User: Which surface does this nanobody cover on its target, a bacterial KTSC domain-containing protein?

Target: MRRKPVKSSVVRSIGYDPESKTMELEFSDGSLYEYYSVPAAIHRRLMEADSIGGFLNRFVVPGYKSRKI

Starting nanobody: QVQLVESGGGLVQAGGSLRLSCAASGNISSIMRVGWYRQTPGSQRELVATIIYVGDGDAGNTNYVDSVKGRFTISGDNAKNTVYLQMSSLKPEDTAVYYCNLAQPDDYSPSYYDYWGQGTQVTVSS

Structure prediction before any mutation:
């Protein structure tokens, strides 16, 4: 999955596939996670957020299942 | 600004039921997370259940901590800007102050905000 670099102390890059609704997160330590069933609206607001980490902790981490890859 | 008003707490016997309500007023975004938290004296506030909405007409994406799965149900009524926590099969361990939290992004900027209610006491007697 193609990922875009982001400005964040905790996240290095974010990718999203709207067909599968799968979001891929590369953390600053190099770990990779997939988040499932993520609405496009959540991904869009995440990419626009002042704090990527803050948005993740409020709207992604508590709401969607994930797997380390 | 958003204001949250909790209601529905009280005293109930073990095995009983209560329904908590969290009524939100003010400038409510179509993207929001509402959560119920609980706290006992001397402990940190812990998450109980969440519902996340991503647009108008959305039924919401729910999540629960393991200790309440199958007993508690979070639901919402977007027409009333109200979120409910239906608590069933209550145990003395569920005794706590329950707080409503709402998080939402700003409609006009990349900012986001958290709002908290005053809390409502739930007491489950054995």
């Amino acid at each position: 999955m193609r990922r875009k670099p982001v400005k964040s102390s905790v996240v290095r890059s974010i990718g999203y596939d709207p067909e599968s609704k799968t979001m891929e997160l590369e953390f600053s330590d190099g770990s990779l996670y997939e988040y499932y069933s993520v609405p496009a609206a959540i991904h869009r607001r995440l990419m626009e957020a002042d704090s990527i980490g803050g948005f993740l902790n409020r709207f992604v981490v508590p709401g969607y299942k994930s797997r380390k890859i | 600004q958003v204001q949250l008003v909790e209601s529905g707490g009280g005293l109930v016997q073990a095995g009983g039921s209560l329904r908590l309500s969290c009524a939100a007023s003010g400038n409510i975004s179509s993207i929001m997370r509402v959560g119920w938290y609980r706290q006992t004296p001397g402990s940190q506030r812990e998450l109980v259940a969440t519902i996340i909405y991503v647009g108008d007409g959305d039924a919401g994406n729910t999540n629960y901590v393991d200790s309440v799965k199958g007993r508690f149900t979070i639901s919402g009524d977007n027409a009333k800007n109200t979120v409910y926590l239906q608590m069933s099969s209550l145990k003395p361990e569920d005794t706590a102050v329950y707080y409503c939290n709402l998080a939402q992004p700003d409609d006009y900027s990349p900012s986001y905000y958290d709002y908290w209610g005053q809390g409502t006491q739930v007491t489950v007697s054995s």

Model: It covers a mostly helical face, where the target's hydrophobic Ile42, Phe59 and Pro62 lie alongside charged Arg45, Asp50 and Arg58. Numbering is sequential along each chain, not an antibody scheme. All structures and outcomes here are computed predictions, plausible but unverified by measurement.

User: In the binder's CDR2, Val54 rests against target Pro39 and Ile42. Would V54L be worth keeping?

Model: No, predicted binding declines relative to the parent, meaning the best design so far. The variant has no reliable pose, but leucine may be too long here.

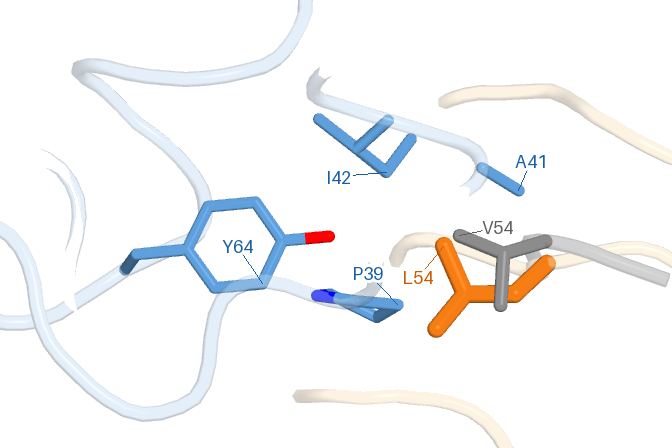
V54L near target Pro39, Ile42 and Tyr64, with the old side chain gray, the new orange and target residues blue. Throughout, dashed lines are the polar contacts of just the one model drawn; the text counts only contacts that most of the models share.

User: Asp114 in CDR3 forms a salt bridge with target Arg58. What is your verdict on D114L?

Model: Unfavorable; modelled binding goes down. Leucine's contacts are uncertain, though a greasy side chain may suit this polar spot poorly.

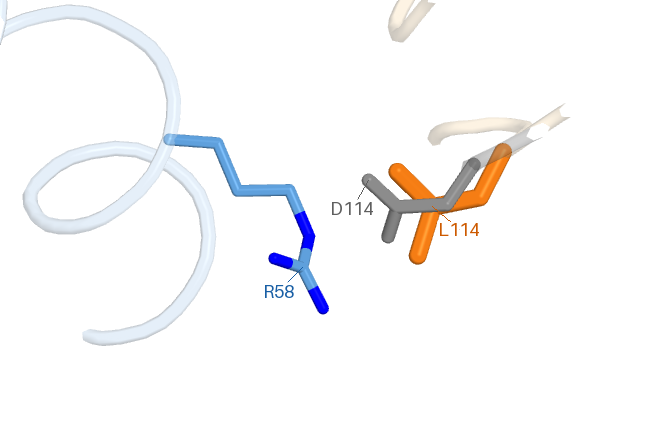
D114L beside target Arg58.

User: Back at Val54, against target Pro39 and Ile42, is the binder improved by V54Y?

Model: It appears not; predicted binding worsens, and no dependable pose emerges. Both larger replacements lose, suggesting limited room.

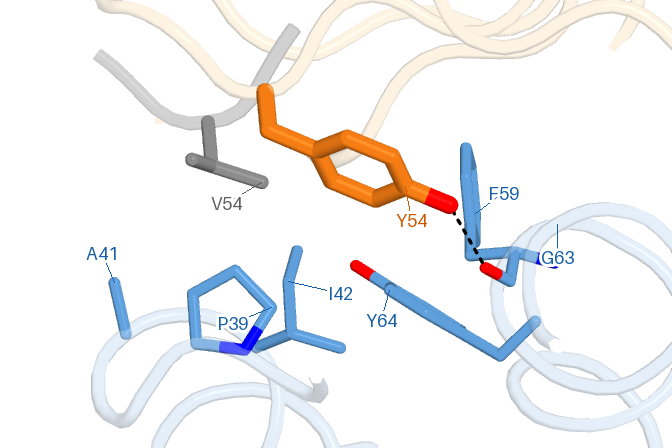
V54Y with target Pro39, Ile42, Phe59 and Tyr64.

User: Ile31 in CDR1 only grazes target Ala41, Ile42 and Arg45. Does binding go down after I31V?

Model: Yes, it is expected to. The binder's placement becomes uncertain; perhaps the shorter valine cannot reach that helix.

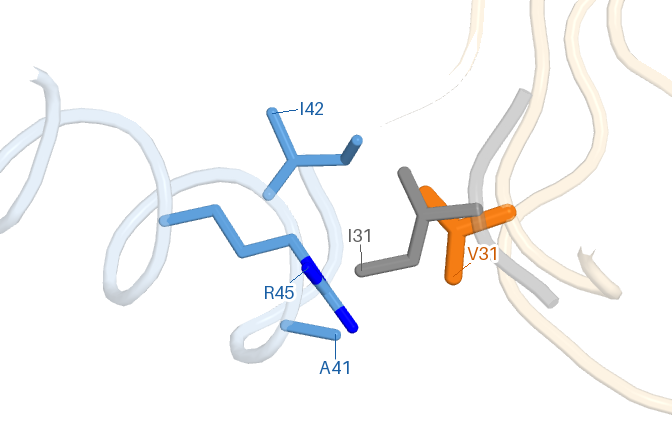
I31V near target Ala41, Ile42 and Arg45.

User: Ile52 in CDR2 lies against target Phe59 and Gly63. True or false: I52F would favor binding.

Model: False; it is predicted to disfavor binding. There is no trustworthy pose to inspect, but a rigid ring might crowd the target backbone.

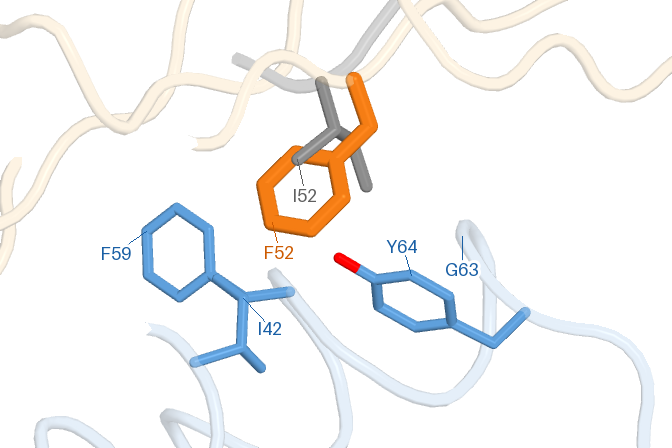
I52F with target Ile42, Phe59, Gly63 and Tyr64.

User: Arg33 in CDR1 leans on target Phe59. Would R33L be worth adopting?

Model: Yes, predicted binding improves, and this becomes the parent. Leu33 touches both Phe59 and Pro62 of the target, a hydrophobic patch that probably prefers an uncharged partner. Binder Ile31, Thr50 and Asn101 also gain contacts, although CDR3 loses hydrogen bonds to target Arg45 and Asp50.

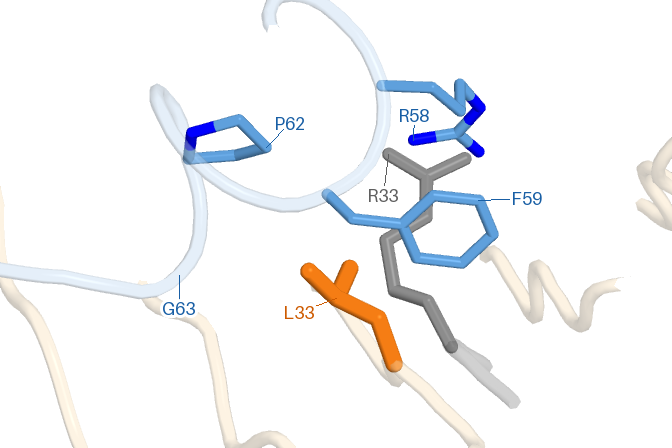
R33L with target Arg58, Phe59 and Pro62.

User: The next step pairs L33D, on that patch, with P110G in CDR3, where proline meets target Asp50. Your verdict?

Model: Strongly unfavorable; computed binding falls sharply, leaving no credible pose. Burying a charge could be costly, and glycine could loosen the loop, but their effects cannot be separated.

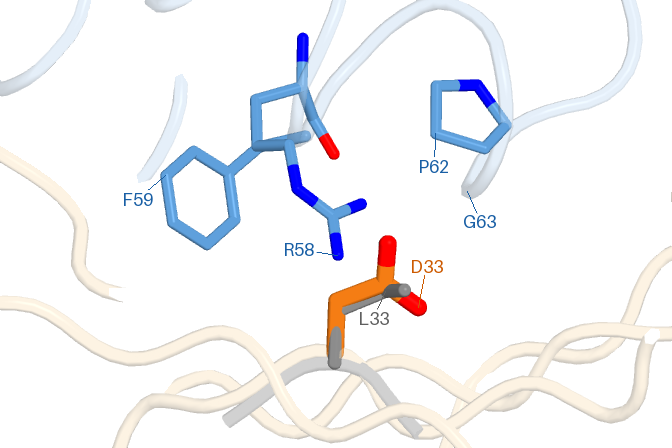
L33D laid onto the parent's pose, near target Phe59 and Pro62.

User: Ala103 in CDR3 nestles against target Arg58 and Phe59. Does A103E improve the binder?

Model: It appears not; predicted binding is far worse. The pose is unresolved, but glutamate is probably too large and polar for this space, despite the nearby arginine.

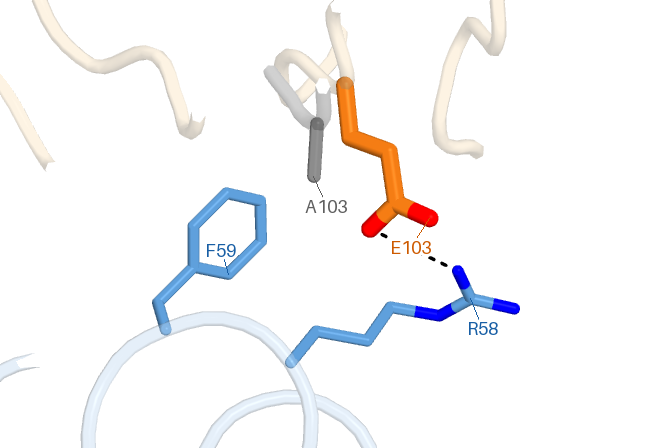
A103E beside target Arg58 and Phe59.

User: Met32 in CDR1 has no lasting contact with the target. Does binding drop with M32F?

Model: No, it is predicted to rise, so the substitution is carried forward. Phe32 makes no consistent contact either, so the interface does not explain the gain. It may help support the loop.

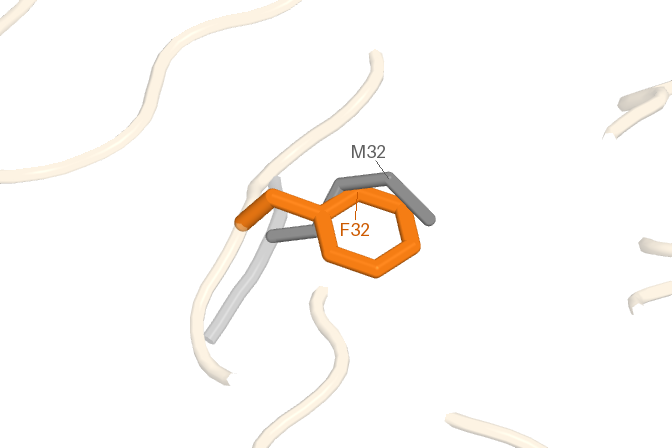
M32F, with no target residue close enough to draw.

User: In CDR3, Asp107 brushes target Arg45 and Pro110 touches target Asp50. True or false: D107N with P110Y would favor binding.

Model: False; predicted binding is about the same, and the parent stays. Asn107 makes no stable contact, while Tyr110 still meets target Asp50. These positions may be tolerant, or the effects may cancel.

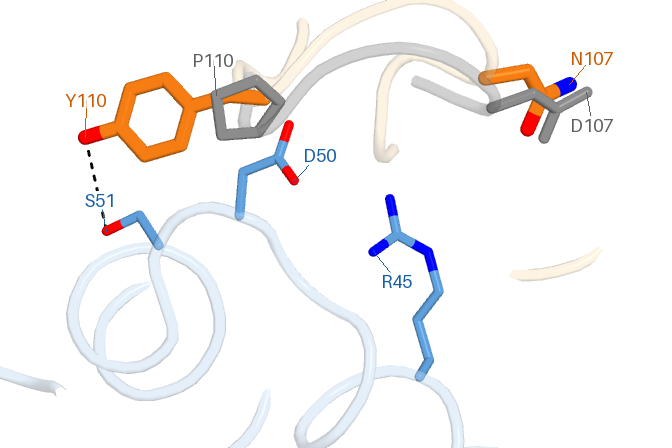
P110Y and D107N near target Arg45, Asp50 and Ser51.

User: Pro105 in CDR3 sits against target Arg45 and Phe59. Would P105V be worth keeping?

Model: Yes, modelled binding improves, giving a new parent. Val105 keeps both contacts and adds target Phe55, while the backbones of binder Asp106 and Ser109 gain hydrogen bonds to target Arg45. Removing proline's constraint probably lets the loop settle closer.

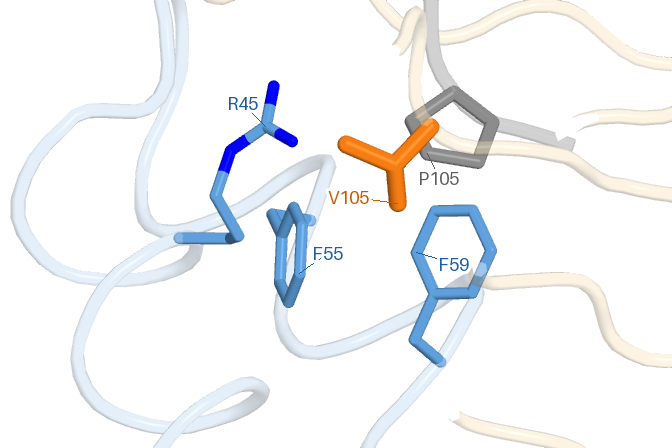
P105V with target Arg45, Phe55 and Phe59.

User: Binder Asp106 now has that backbone bond, and Tyr112 in CDR3 contacts target Gly54, Phe55 and Phe59, hydrogen bonding to the Phe55 backbone. How do you judge D106Y with Y112L?

Model: Very unfavorably; predicted binding drops steeply. Tyr106 keeps the backbone bond. Leu112 touches target Phe55, Arg58 and Phe59 without a hydrogen bond, and binder Ile52, Thr62 and Asn63 lose contacts. Losing the tyrosine at 112 is a plausible cause, but neither substitution is isolated.

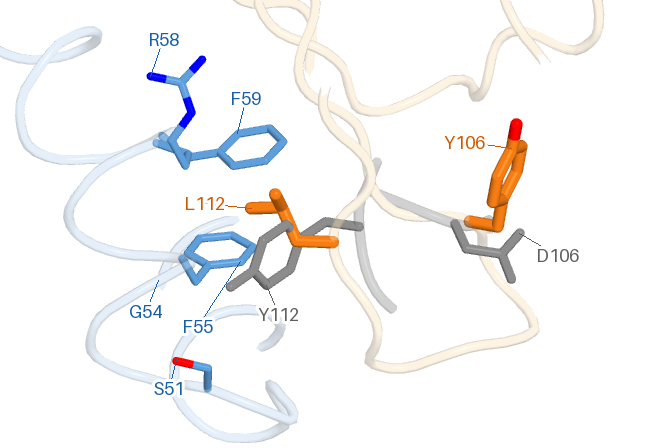
Y112L and D106Y with target Gly54, Phe55, Arg58 and Phe59.

User: Thr50 in CDR2 touches target Pro62 and hydrogen bonds to its backbone, while Ser111 in CDR3 bonds to target Asp50. Is the binder improved by T50V with S111E?

Model: It appears not; computed binding worsens. Val50 still touches the proline, Glu111 finds no steady partner, and binder Ice52 loses target Gly63. Removing both hydroxyls, or placing like charges together, may be responsible.

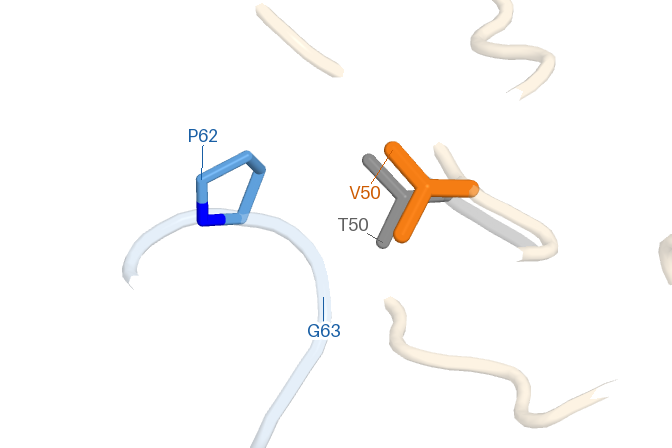
T50V beside target Pro62 and Gly63.

User: Binder Pro110 contacts target Ala49 and Asp50, and binder Asp114 retains its salt bridge to target Arg58. Does binding fall after P110S with D114R?

Model: No, predicted binding goes up, and both join the parent. Ser110 touches target Asp50, while Arg114 has no persistent contact. Binder Ile31 gains target Ile42 and Arg45, as binder Ala103 loses its contacts. Neither substitution can take sole credit, but the salt bridge looks dispensable here, so D114L may have suffered from leucine's hydrophobicity.

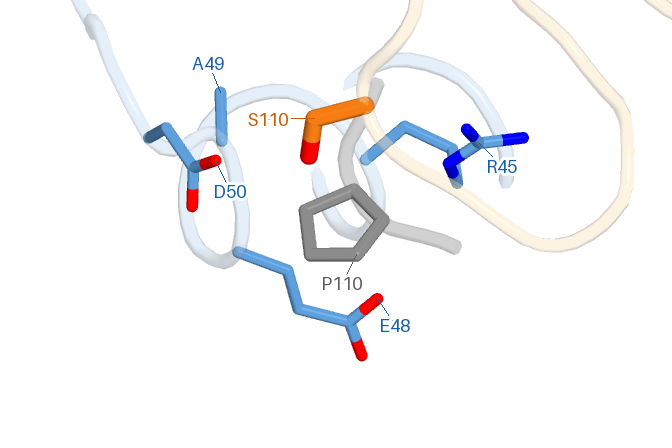
P110S near target Arg45, Ala49 and Asp50.

User: Binder Leu33 spans target Phe59 and Pro62. True or false: L33V would favor binding.

Model: False; it is predicted to disfavor binding greatly. Val33 reaches only target Phe59, and binder Ile31 loses its recent gains, although CDR3 picks up contacts. Hydrophobicity alone seems insufficient without leucine's reach.

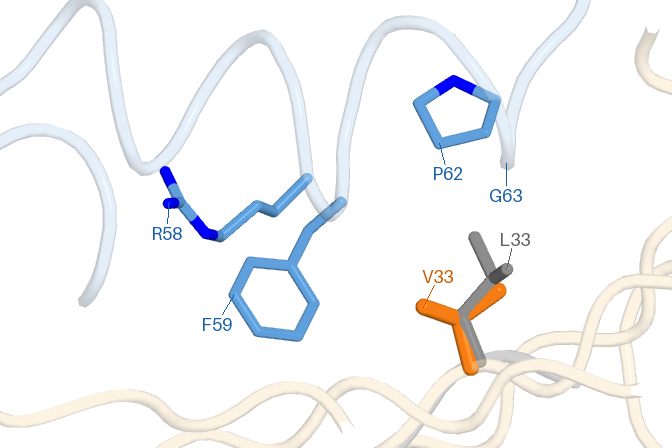
L33V with target Arg58, Phe59 and Pro62.

User: Binder Val105 now rests on target Arg45 and Phe59. Would the reversal V105P be worth adopting?

Model: No, expected binding declines. Proline touches the same residues, but the backbone bonds from binder Asp106 and Ser109 to target Arg45 disappear, supporting the idea that it constrains the loop unhelpfully.

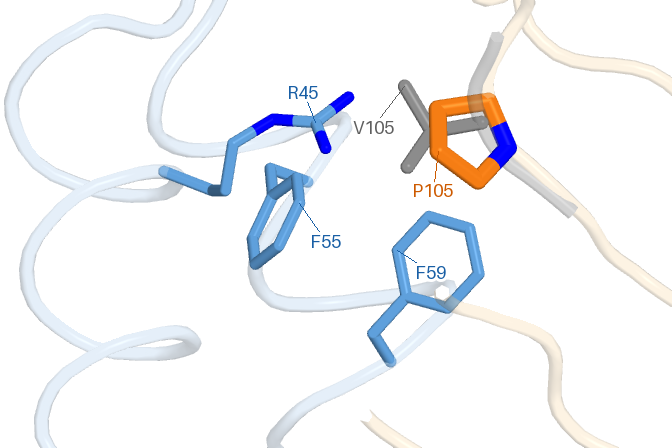
V105P with target Arg45, Phe55 and Phe59.

User: Which design is best overall?

Model: The one carrying M32F, R33L, P105V, P110S and D114R. Its predicted binding is far better than the start's, with a confidently modelled interface.

Final nanobody: QVQLVESGGGLVQAGGSLRLSCAASGNISSIFLVGWYRQTPGSQRELVATIIYVGDGDAGNTNYVDSVKGRFTISGDNAKNTVYLQMSSLKPEDTAVYYCNLAQVDDYSSSYYRYWGQGTQVTVSS

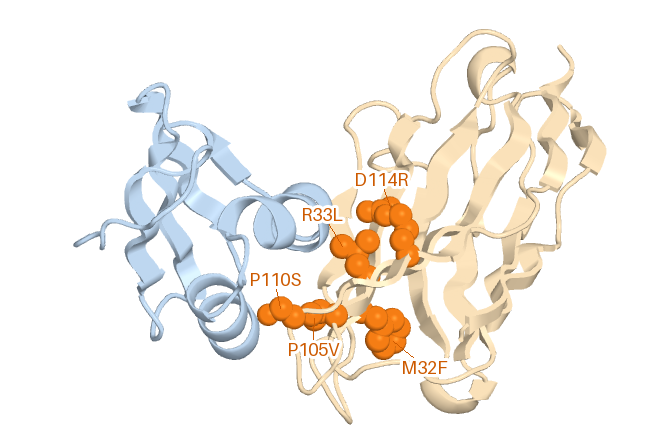
The final complex, target pale blue and binder pale orange, with side chains that differ from the start as orange spheres.

User: What does this target want from a binder?

Model: The predictions favor well-sized hydrophobic side chains around target Phe59, Pro62 and Ile42, supplied by binder Ile31, Leu33, Ile52, Val54, Val105 and Tyr112, with Phe32 apparently helping indirectly. Around them, binder Thr50, Asn61 and Asn63 hydrogen bond to the backbone at target Pro62 and Gly63, and the CDR3 backbone engages target Arg45.

On the binder, they disfavor extra bulk at 52 and 54, shortening at 31 and 33, charge at 33, glutamate at 103, proline at 105 and leucine at 114. Fitting the hydrophobic patch appears to matter more than pairing a charge with target Arg58.